Mutating a minibinder against a Notoacmeibacter metal-binding protein

The binder covered a largely hydrophobic patch of beta strands on its target, a metal-binding protein from Notoacmeibacter, together with a neighboring cysteine-bearing loop and the C-terminal tail. All structures and binding outcomes described here were predicted by computer, and none was measured.

Target sequence: MSNDPSINADREGTLLLCRLCWEESGAVVDRWKKRAAKSGIQVQMVDCMAACDHGPSGALAAPGAWTYLLGHLKEADGDALFWGATALARSKDGLLPWDYRPARYRKIIRGRIPPIAAGQ

Starting binder, 65 residues: GKIYKFPGKIEAPGSDIKMAIKMLIYLAEQEGNEKLAELLKKAEEKIKESKFDGKTYKITVEEEN

Predicted complex (target, then binder):
């Protein structure tokens, strides 16, 4: 007998990566997916985000939280991204905290989207 | 209807605005909000041909009545 293991996601953070932007960076993506499995973070590839013009793009999301659009991402951003996915998921107000926020976010945040209500 | 805003500023080229719309569609689908996803897909089609001139835009999406 098996149970649905995860209805969860009440507060799991997700790192979203643009499929086209990261197409030639498979090793980085694989490494981040392995790290995510150990950290309780999801890494998901999404279809083209119309943002391949400059630097790799992605996003941070969590249930009930604002979604942060990211650009100019680099392999070296892993620590910042995983900090951000966790911090967003744990935030009380659904915003990426300012306290201890890596300075790198000044360069990579392109915008943010307010939380979307569940389907009605 | 529901109103969704982008409180941040998006600078040209238009990829950031199109990126925001595509992400909204993905998020609406993840939340099971098919009505919003459909509205956003219609909005996406209307802006595919738009040219953005480097200006910053705020975008609101509302359900029409």
């Amino acid at each position: 007998m098996s149970n649905d293991p995860s209805i969860n996601a009440d507060r799991e953070g997700t790192l979203l990566l643009c499929r086209l932007c990261w197409e030639e960076s498979g090793a980085v993506v694989d490494r981040w997916k392995k790290r995510a499995a150990k950290s309780g973070i999801q890494v998901q590839m999404v279809d083209c985000m119309a943002a391949c013009d400059h630097g790799p793009s992605g996003a941070l999301a969590a249930p009930g939280a604002w979604t942060y659009l990211l650009g100019h991402l680099k392999e070296a951003d892993g620590d910042a991204l995983f900090w951000g996915a966790t911090a967003l998921a744990r935030s009380k107000d659904g915003l990426l905290p300012w306290d201890y926020r890596p300075a790198r976010y000044r360069k990579i945040i392109r915008g943010r989207i307010p939380p979307i209500a569940a389907g009605q | 209807g529901k109103i969704y805003k982008f409180p941040g500023k998006i600078e040209a080229p238009g990829s950031d605005i199109k990126m925001a719309i595509k992400m909204l569609i993905y998020l609406a689908e993840q939340e099971g909000n098919e009505k919003l996803a459909e509205l956003l897909k219609k909005a996406e089609e209307k802006i595919k041909e738009s040219k953005f001139d480097g200006k910053t835009y705020k975008i609101t999406v509302e359900e029409e009545n």

The binder's first helix made most of the starting interface. Its Met23 lay against target Leu16, Met49, Leu69 and Ile113, and its Asp16 formed a salt bridge with target Arg110. Binder Leu24, Leu27, Glu31 and, from the second helix, Leu36 gathered around Ile116 of the target's tail. Each variant was built on the current lead, initially this starting design.

1. After mutation of leucine 27 to glutamine, the binder was predicted to hold the target about as tightly as the current lead did. In the first helix, Leu27 had packed against target Thr67 and Ile116. Glutamine still touched Ile116 and hydrogen-bonded to target Thr67 and the backbone of Pro114 and Ile116, but binder Met23 and Tyr26 lost some packing. Those changes may have cancelled out, and leucine stayed.

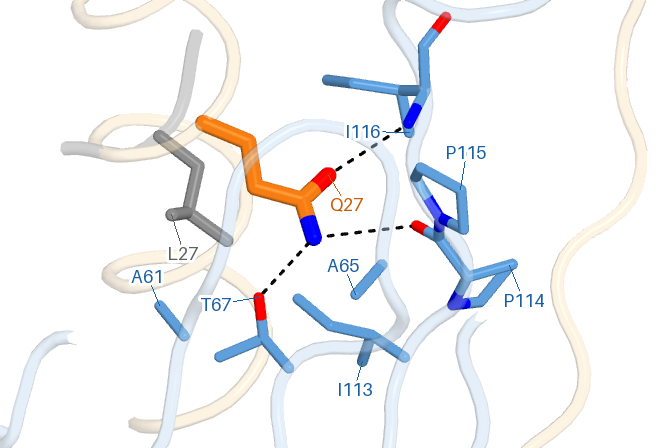
Leucine 27 to glutamine, with the old side chain gray, the new one orange and target residues, including Thr67, Pro114 and Ile116, blue. Throughout, dashed lines are the polar contacts of just the one model drawn; only those that persist from model to model count as bonds in the text.

2. The tyrosine 4 to serine variant showed essentially no change in computed affinity. Tyr4, in the binder's first strand, had only grazed target Ala117, so there was probably little to lose. The variant could not be placed reliably on the target and was not kept.

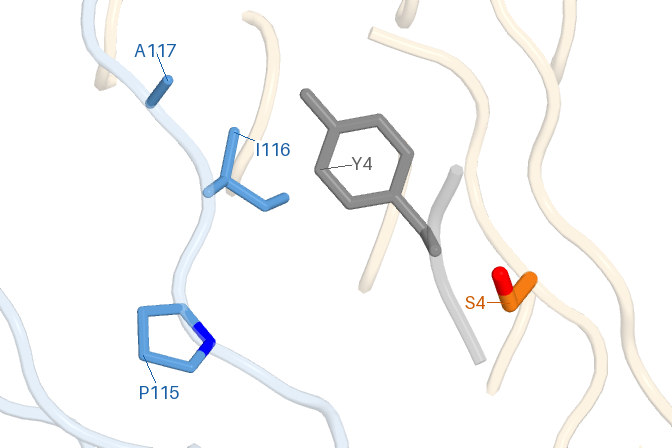
Tyrosine 4 to serine, overlaid on the earlier pose near target Pro115, Ile116 and Ala117.

3. Mutating glutamate 31 to asparagine maintained predicted affinity, leaving the current lead in place. At the end of the first helix, Glu31 had rested on target Ile116 and shared a backbone hydrogen bond with target Gly119. Such a bond needs no particular side chain, though the new structure was too uncertain to show whether it survived.

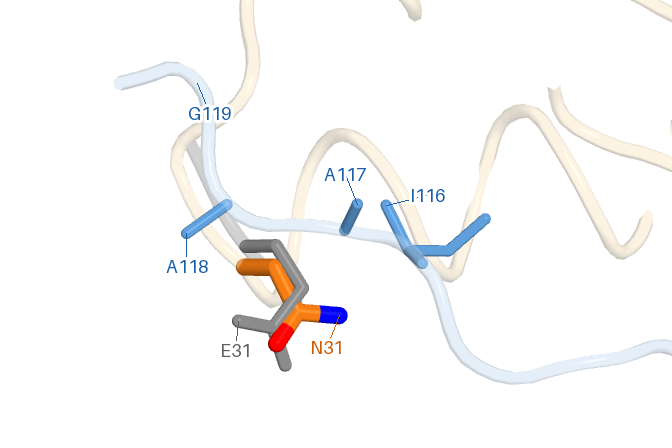
Glutamate 31 to asparagine, beside target Ile116 through Gly119.

4. With lysine 18 changed to arginine, the target was expected to find the binder a much unchanged partner. This first-helix lysine had made no consistent target contact, and arginine preserved its charge. No dependable binding geometry emerged for the variant, and lysine stayed.

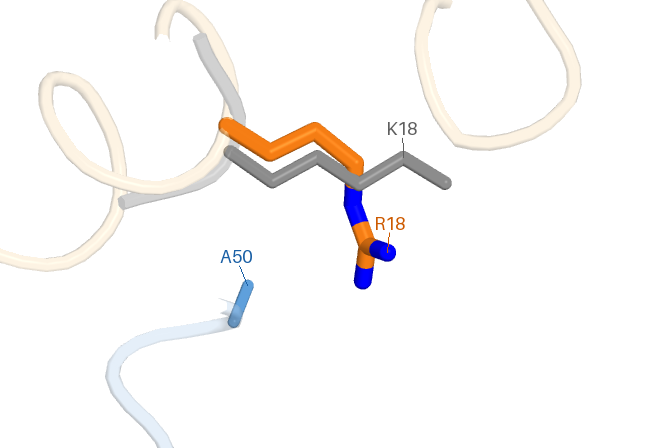
Lysine 18 to arginine, near target Ala50.

5. Tyrosine 26 to glutamine was a predicted regression from the current lead and was dropped. From the first helix, Tyr26 had lain against target Leu16 and Val46 while hydrogen-bonding to target Gln44. Glutamine can also form hydrogen bonds but has no broad ring to cover nonpolar side chains. Lost packing was thus a plausible cause, although the variant's placement was uncertain.

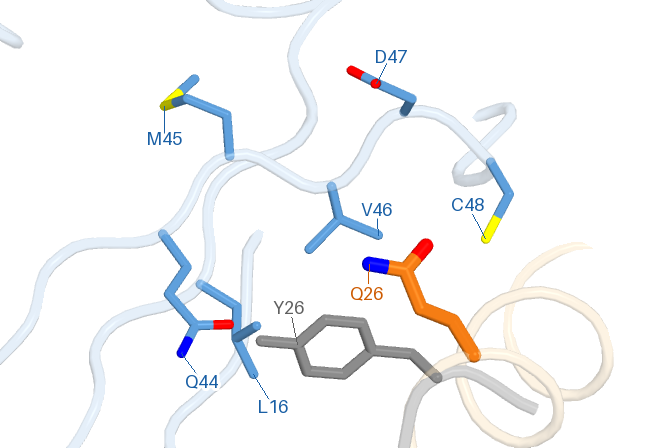
Tyrosine 26 to glutamine, with target Leu16, Gln44, Val46 and Cys48.

6. The modelled interaction was essentially unaffected by lysine 9 to glutamate. This binder loop residue had no lasting contact with the target, which may explain why reversing its charge mattered so little. The variant's own contacts could not be assigned with confidence, and it was set aside.

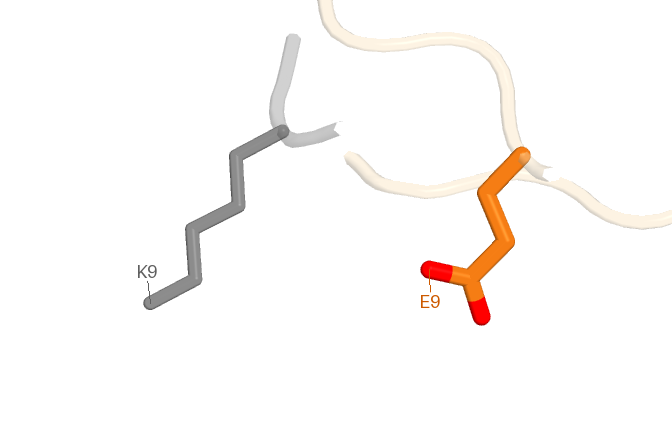
Lysine 9 to glutamate, overlaid on the earlier pose, with no target residue close enough to draw.

7. After proline 7 to tyrosine, the binder's predicted grip about matched that of the current lead. Both residues, in the loop following the first strand, merely brushed target Pro114. Binder Asn33 lost its hydrogen bond to the backbone of target Ala117 at no evident cost. Proline was retained.

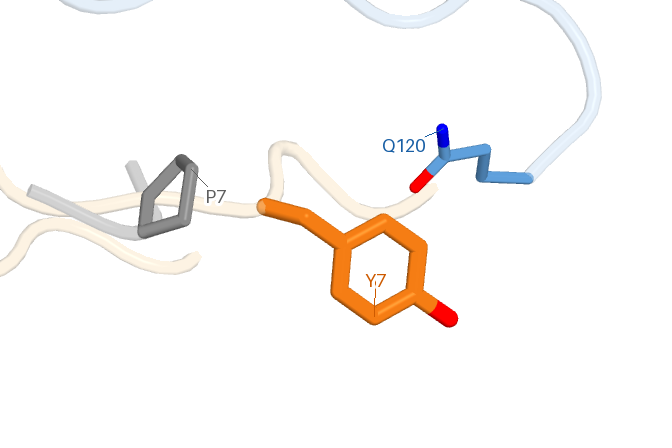
Proline 7 to tyrosine, with the old binder overlaid on the new pose and target Gln120 shown.

8. The proline 13 to isoleucine variant gave no appreciable change in computed affinity and was not adopted. Pro13, in the binder's second strand, had not steadily engaged the target, and the variant's structure was too doubtful to say whether isoleucine did.

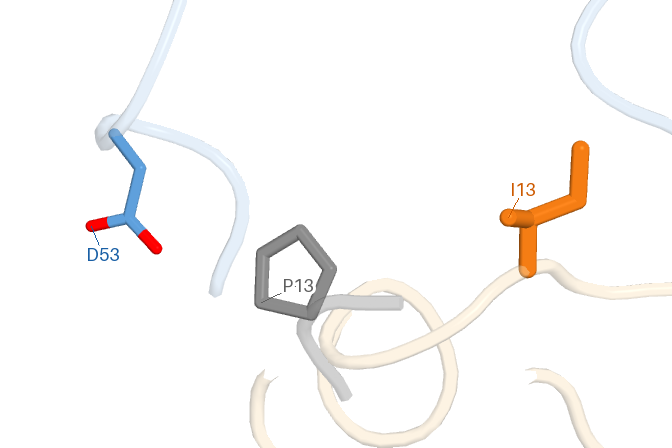
Proline 13 to isoleucine, overlaid on the earlier pose near target Asp53.

9. Mutating leucine 24 to alanine greatly improved predicted affinity. Leu24, in the first helix, had contacted target Ile113 and Ile116, whereas alanine reached only Ile113. Elsewhere, binder Phe6 gained packing on target Ile116, binder Met23 met target Cys48, and binder Ser15 hydrogen-bonded to target His54. Gains so widely spread suggested that leucine had propped the surfaces apart and that a methyl group let the helix settle. This variant became the current lead.

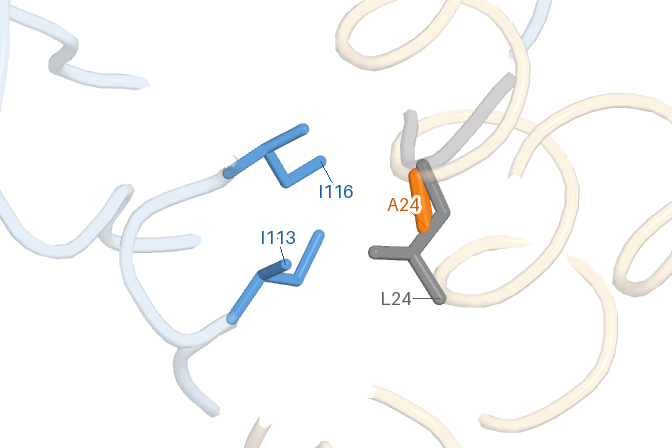
Leucine 24 to alanine, facing target Ile113 and Ile116.

10. With phenylalanine 6 changed to leucine, the binder was predicted to be a tighter partner. The ring had spanned target Ile113, Pro114 and Ile116, while leucine kept only Pro114. Its loop neighbor Pro7 now packed on target Pro114 and Pro115, although binder Leu27 and Ala28 lost their packing on target Ile116. The smaller residue may have let the loop fit the target's prolines better. The mutation joined Ala24 in the current lead.

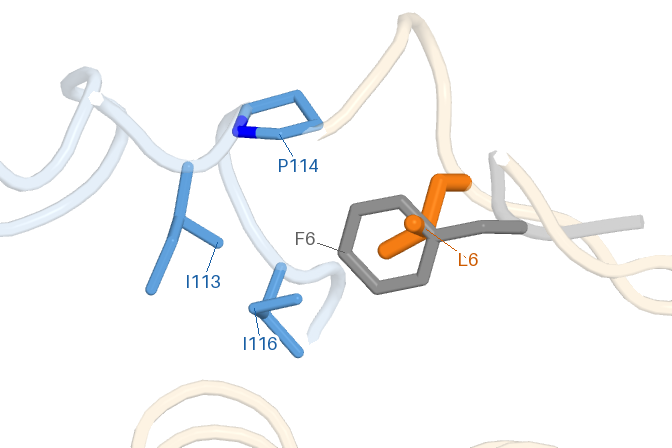
Phenylalanine 6 to leucine, with target Ile113, Pro114 and Ile116.

11. Serine 15 to phenylalanine was a step back from the current lead in computed binding. At the start of the first helix, Ser15 had hydrogen-bonded to target His54. The phenyl ring could not make that bond and scarcely reached the histidine, apparently giving up a polar contact for little in return. Serine stayed.

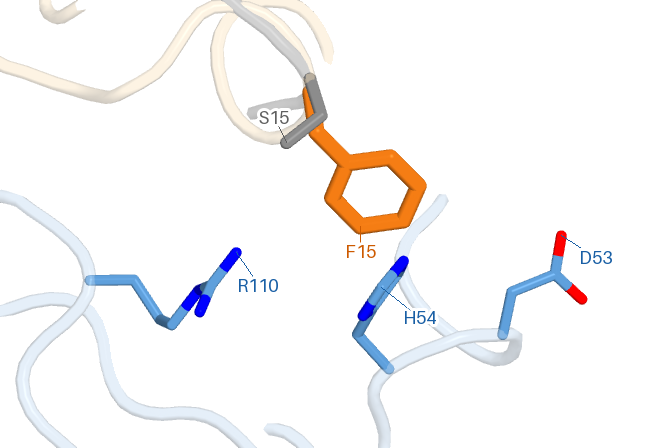
Serine 15 to phenylalanine, near target Asp53, His54 and Arg110.

12. The predicted interaction suffered badly from leucine 27 to tryptophan, which was discarded. Leucine had sat against target Thr67 and Ile113. Tryptophan reached target Leu16, Ala61, Thr67 and Ile116 and hydrogen-bonded to Thr67, but no longer packed on Ile113. These richer contacts did not explain the loss. Since glutamine had been tolerated in the starting design, bulk seemed a likelier problem than polarity.

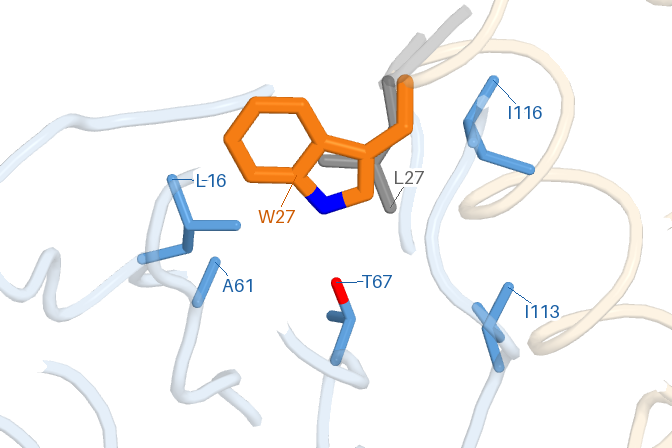
Leucine 27 to tryptophan, among target Leu16, Ala61, Thr67, Ile113 and Ile116.

13. After alanine 20 to leucine, the binder was predicted to hold on far more loosely than the current lead. Ala20, in the first helix, had only skimmed target Leu69 and Ile113, whereas leucine pressed on both and on target Gly111. Binder Asp16 gained a hydrogen bond to target His54, but binder Leu6 and Pro7 lost their packing on the target's prolines. The larger side chain probably acted as a wedge, and alanine was kept.

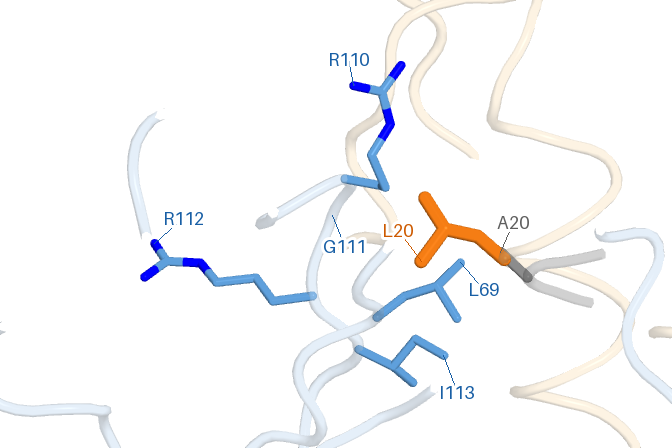
Alanine 20 to leucine, opposite target Leu69, Gly111 and Ile113.

14. The proline 13 to phenylalanine variant gained computed affinity. Both residues packed against target Arg110, but phenylalanine added a backbone-to-backbone hydrogen bond with it, while binder Ser15 switched its hydrogen bond from target His54 to Asp53. Proline lacks an amide hydrogen, so replacing it may have helped the strands pair. Isoleucine had offered that hydrogen without benefit, however, so the side chain or the intervening mutations presumably mattered too. Phe13 was carried forward with Leu6 and Ala24.

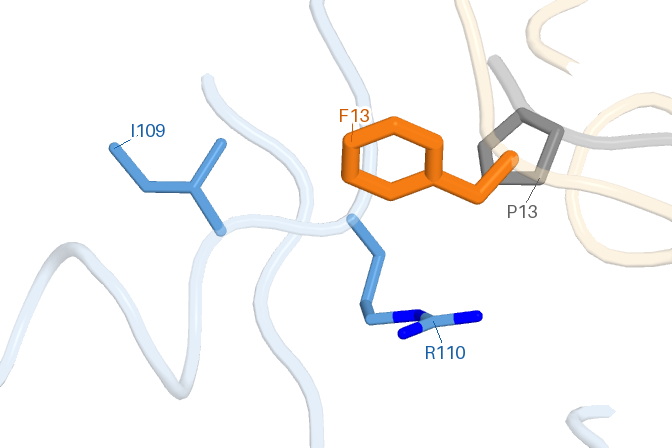
Proline 13 to phenylalanine, beside target Ile109 and Arg110.

15. Mutating glycine 8 to proline sharply worsened predicted affinity. Gly8 had hardly touched target Pro114. The new proline packed against it, but binder Pro7 lost its hold on target Pro114 and Pro115. Proline restricts the backbone far more than glycine does and may have forced the loop out of shape. Glycine stayed.

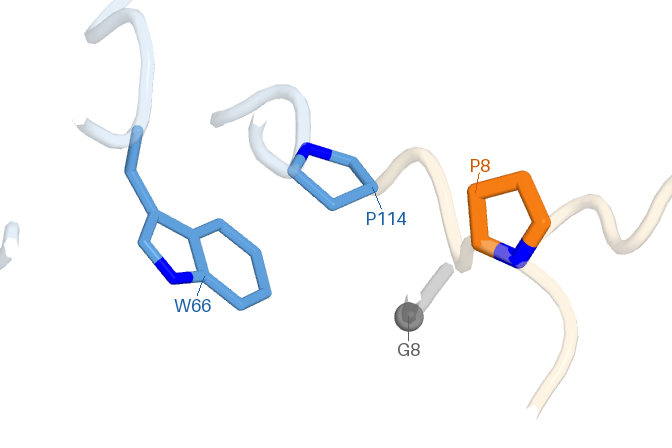
Glycine 8 to proline, with target Trp66 and Pro114.

16. With alanine 28 changed to isoleucine, the binder was modelled as a looser partner, and the mutation was dropped. Isoleucine turned this first-helix position's glancing contact with target Ile116 into packing. Binder Pro7 and Leu27 also gained contact with that residue, and binder Glu31 with target Ala117. However, Pro7 left the target's prolines and binder Ser15 lost its bond to target Asp53, suggesting that the added bulk shifted the binder unfavorably.

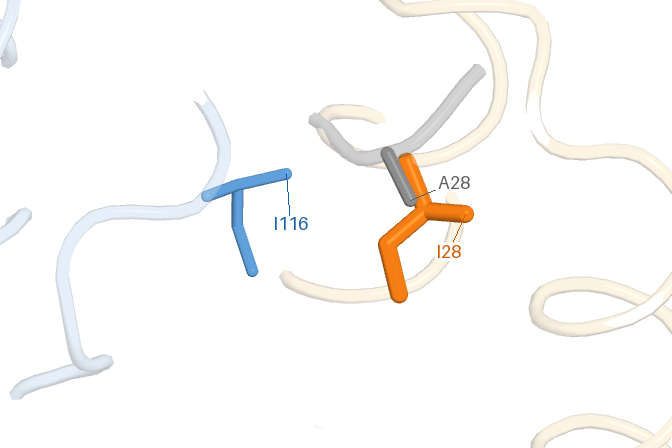
Alanine 28 to isoleucine, next to target Ile116.

17. The predicted interaction suffered when proline 7 to tyrosine was made in the current lead. Binder Pro7 had by now been packing on target Pro114 and Pro115. Tyrosine instead contacted target Pro115 and Ala117, with a backbone hydrogen bond to Pro115. Binder Leu6, Ile10 and Ala28 gained packing on the tail, but Ser15 lost its bond to target Asp53. The same mutation had been neutral earlier, perhaps because proline then had little contact to lose. Proline stayed.

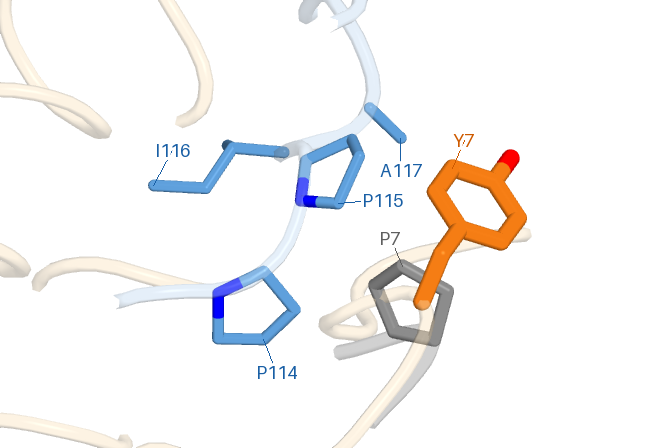
Proline 7 to tyrosine, along target Pro114 through Ala117.

The best design was variant 14, combining leucine 24 to alanine, phenylalanine 6 to leucine and proline 13 to phenylalanine. It was predicted to bind far better than the starting design, with a confidently modelled interface.

Final sequence: GKIYKLPGKIEAFGSDIKMAIKMAIYLAEQEGNEKLAELLKKAEEKIKESKFDGKTYKITVEEEN

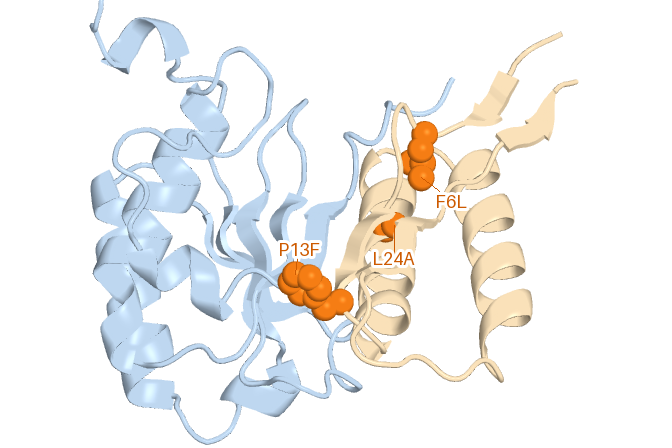
The final complex, with the target pale blue, the binder pale orange and side chains that differ from the start as orange spheres.

Against this target, the predictions favored a hydrophobic helix face, with binder Met19, Met23, Tyr26 and Leu27 covering target Leu16, Val46, Cys48, Met49, Thr67, Leu69 and Ile113. On that helix, position 26 did better with tyrosine than glutamine, position 27 suited a medium-sized side chain, and positions 20, 24 and 28 preferred alanine to larger aliphatic residues. In the binder's loop, Leu6, Pro7 and a flexible Gly8 were favored beside target Pro114 and Pro115.

At the polar edge, the favored design used a small hydrogen-bonding Ser15 against target Asp53 and paired the backbones of binder Glu11 and Phe13 with target Arg112 and Arg110. Binder Glu11 and Asp16 also formed salt bridges with those arginines, though, like the methionines, they were never varied. Binder Glu31, Asn33 and Leu36 held the target's tail. The predictions argued against stiffening binder position 8 or adding bulk at positions 15, 20, 27 and 28, even where the larger residue made new contacts of its own.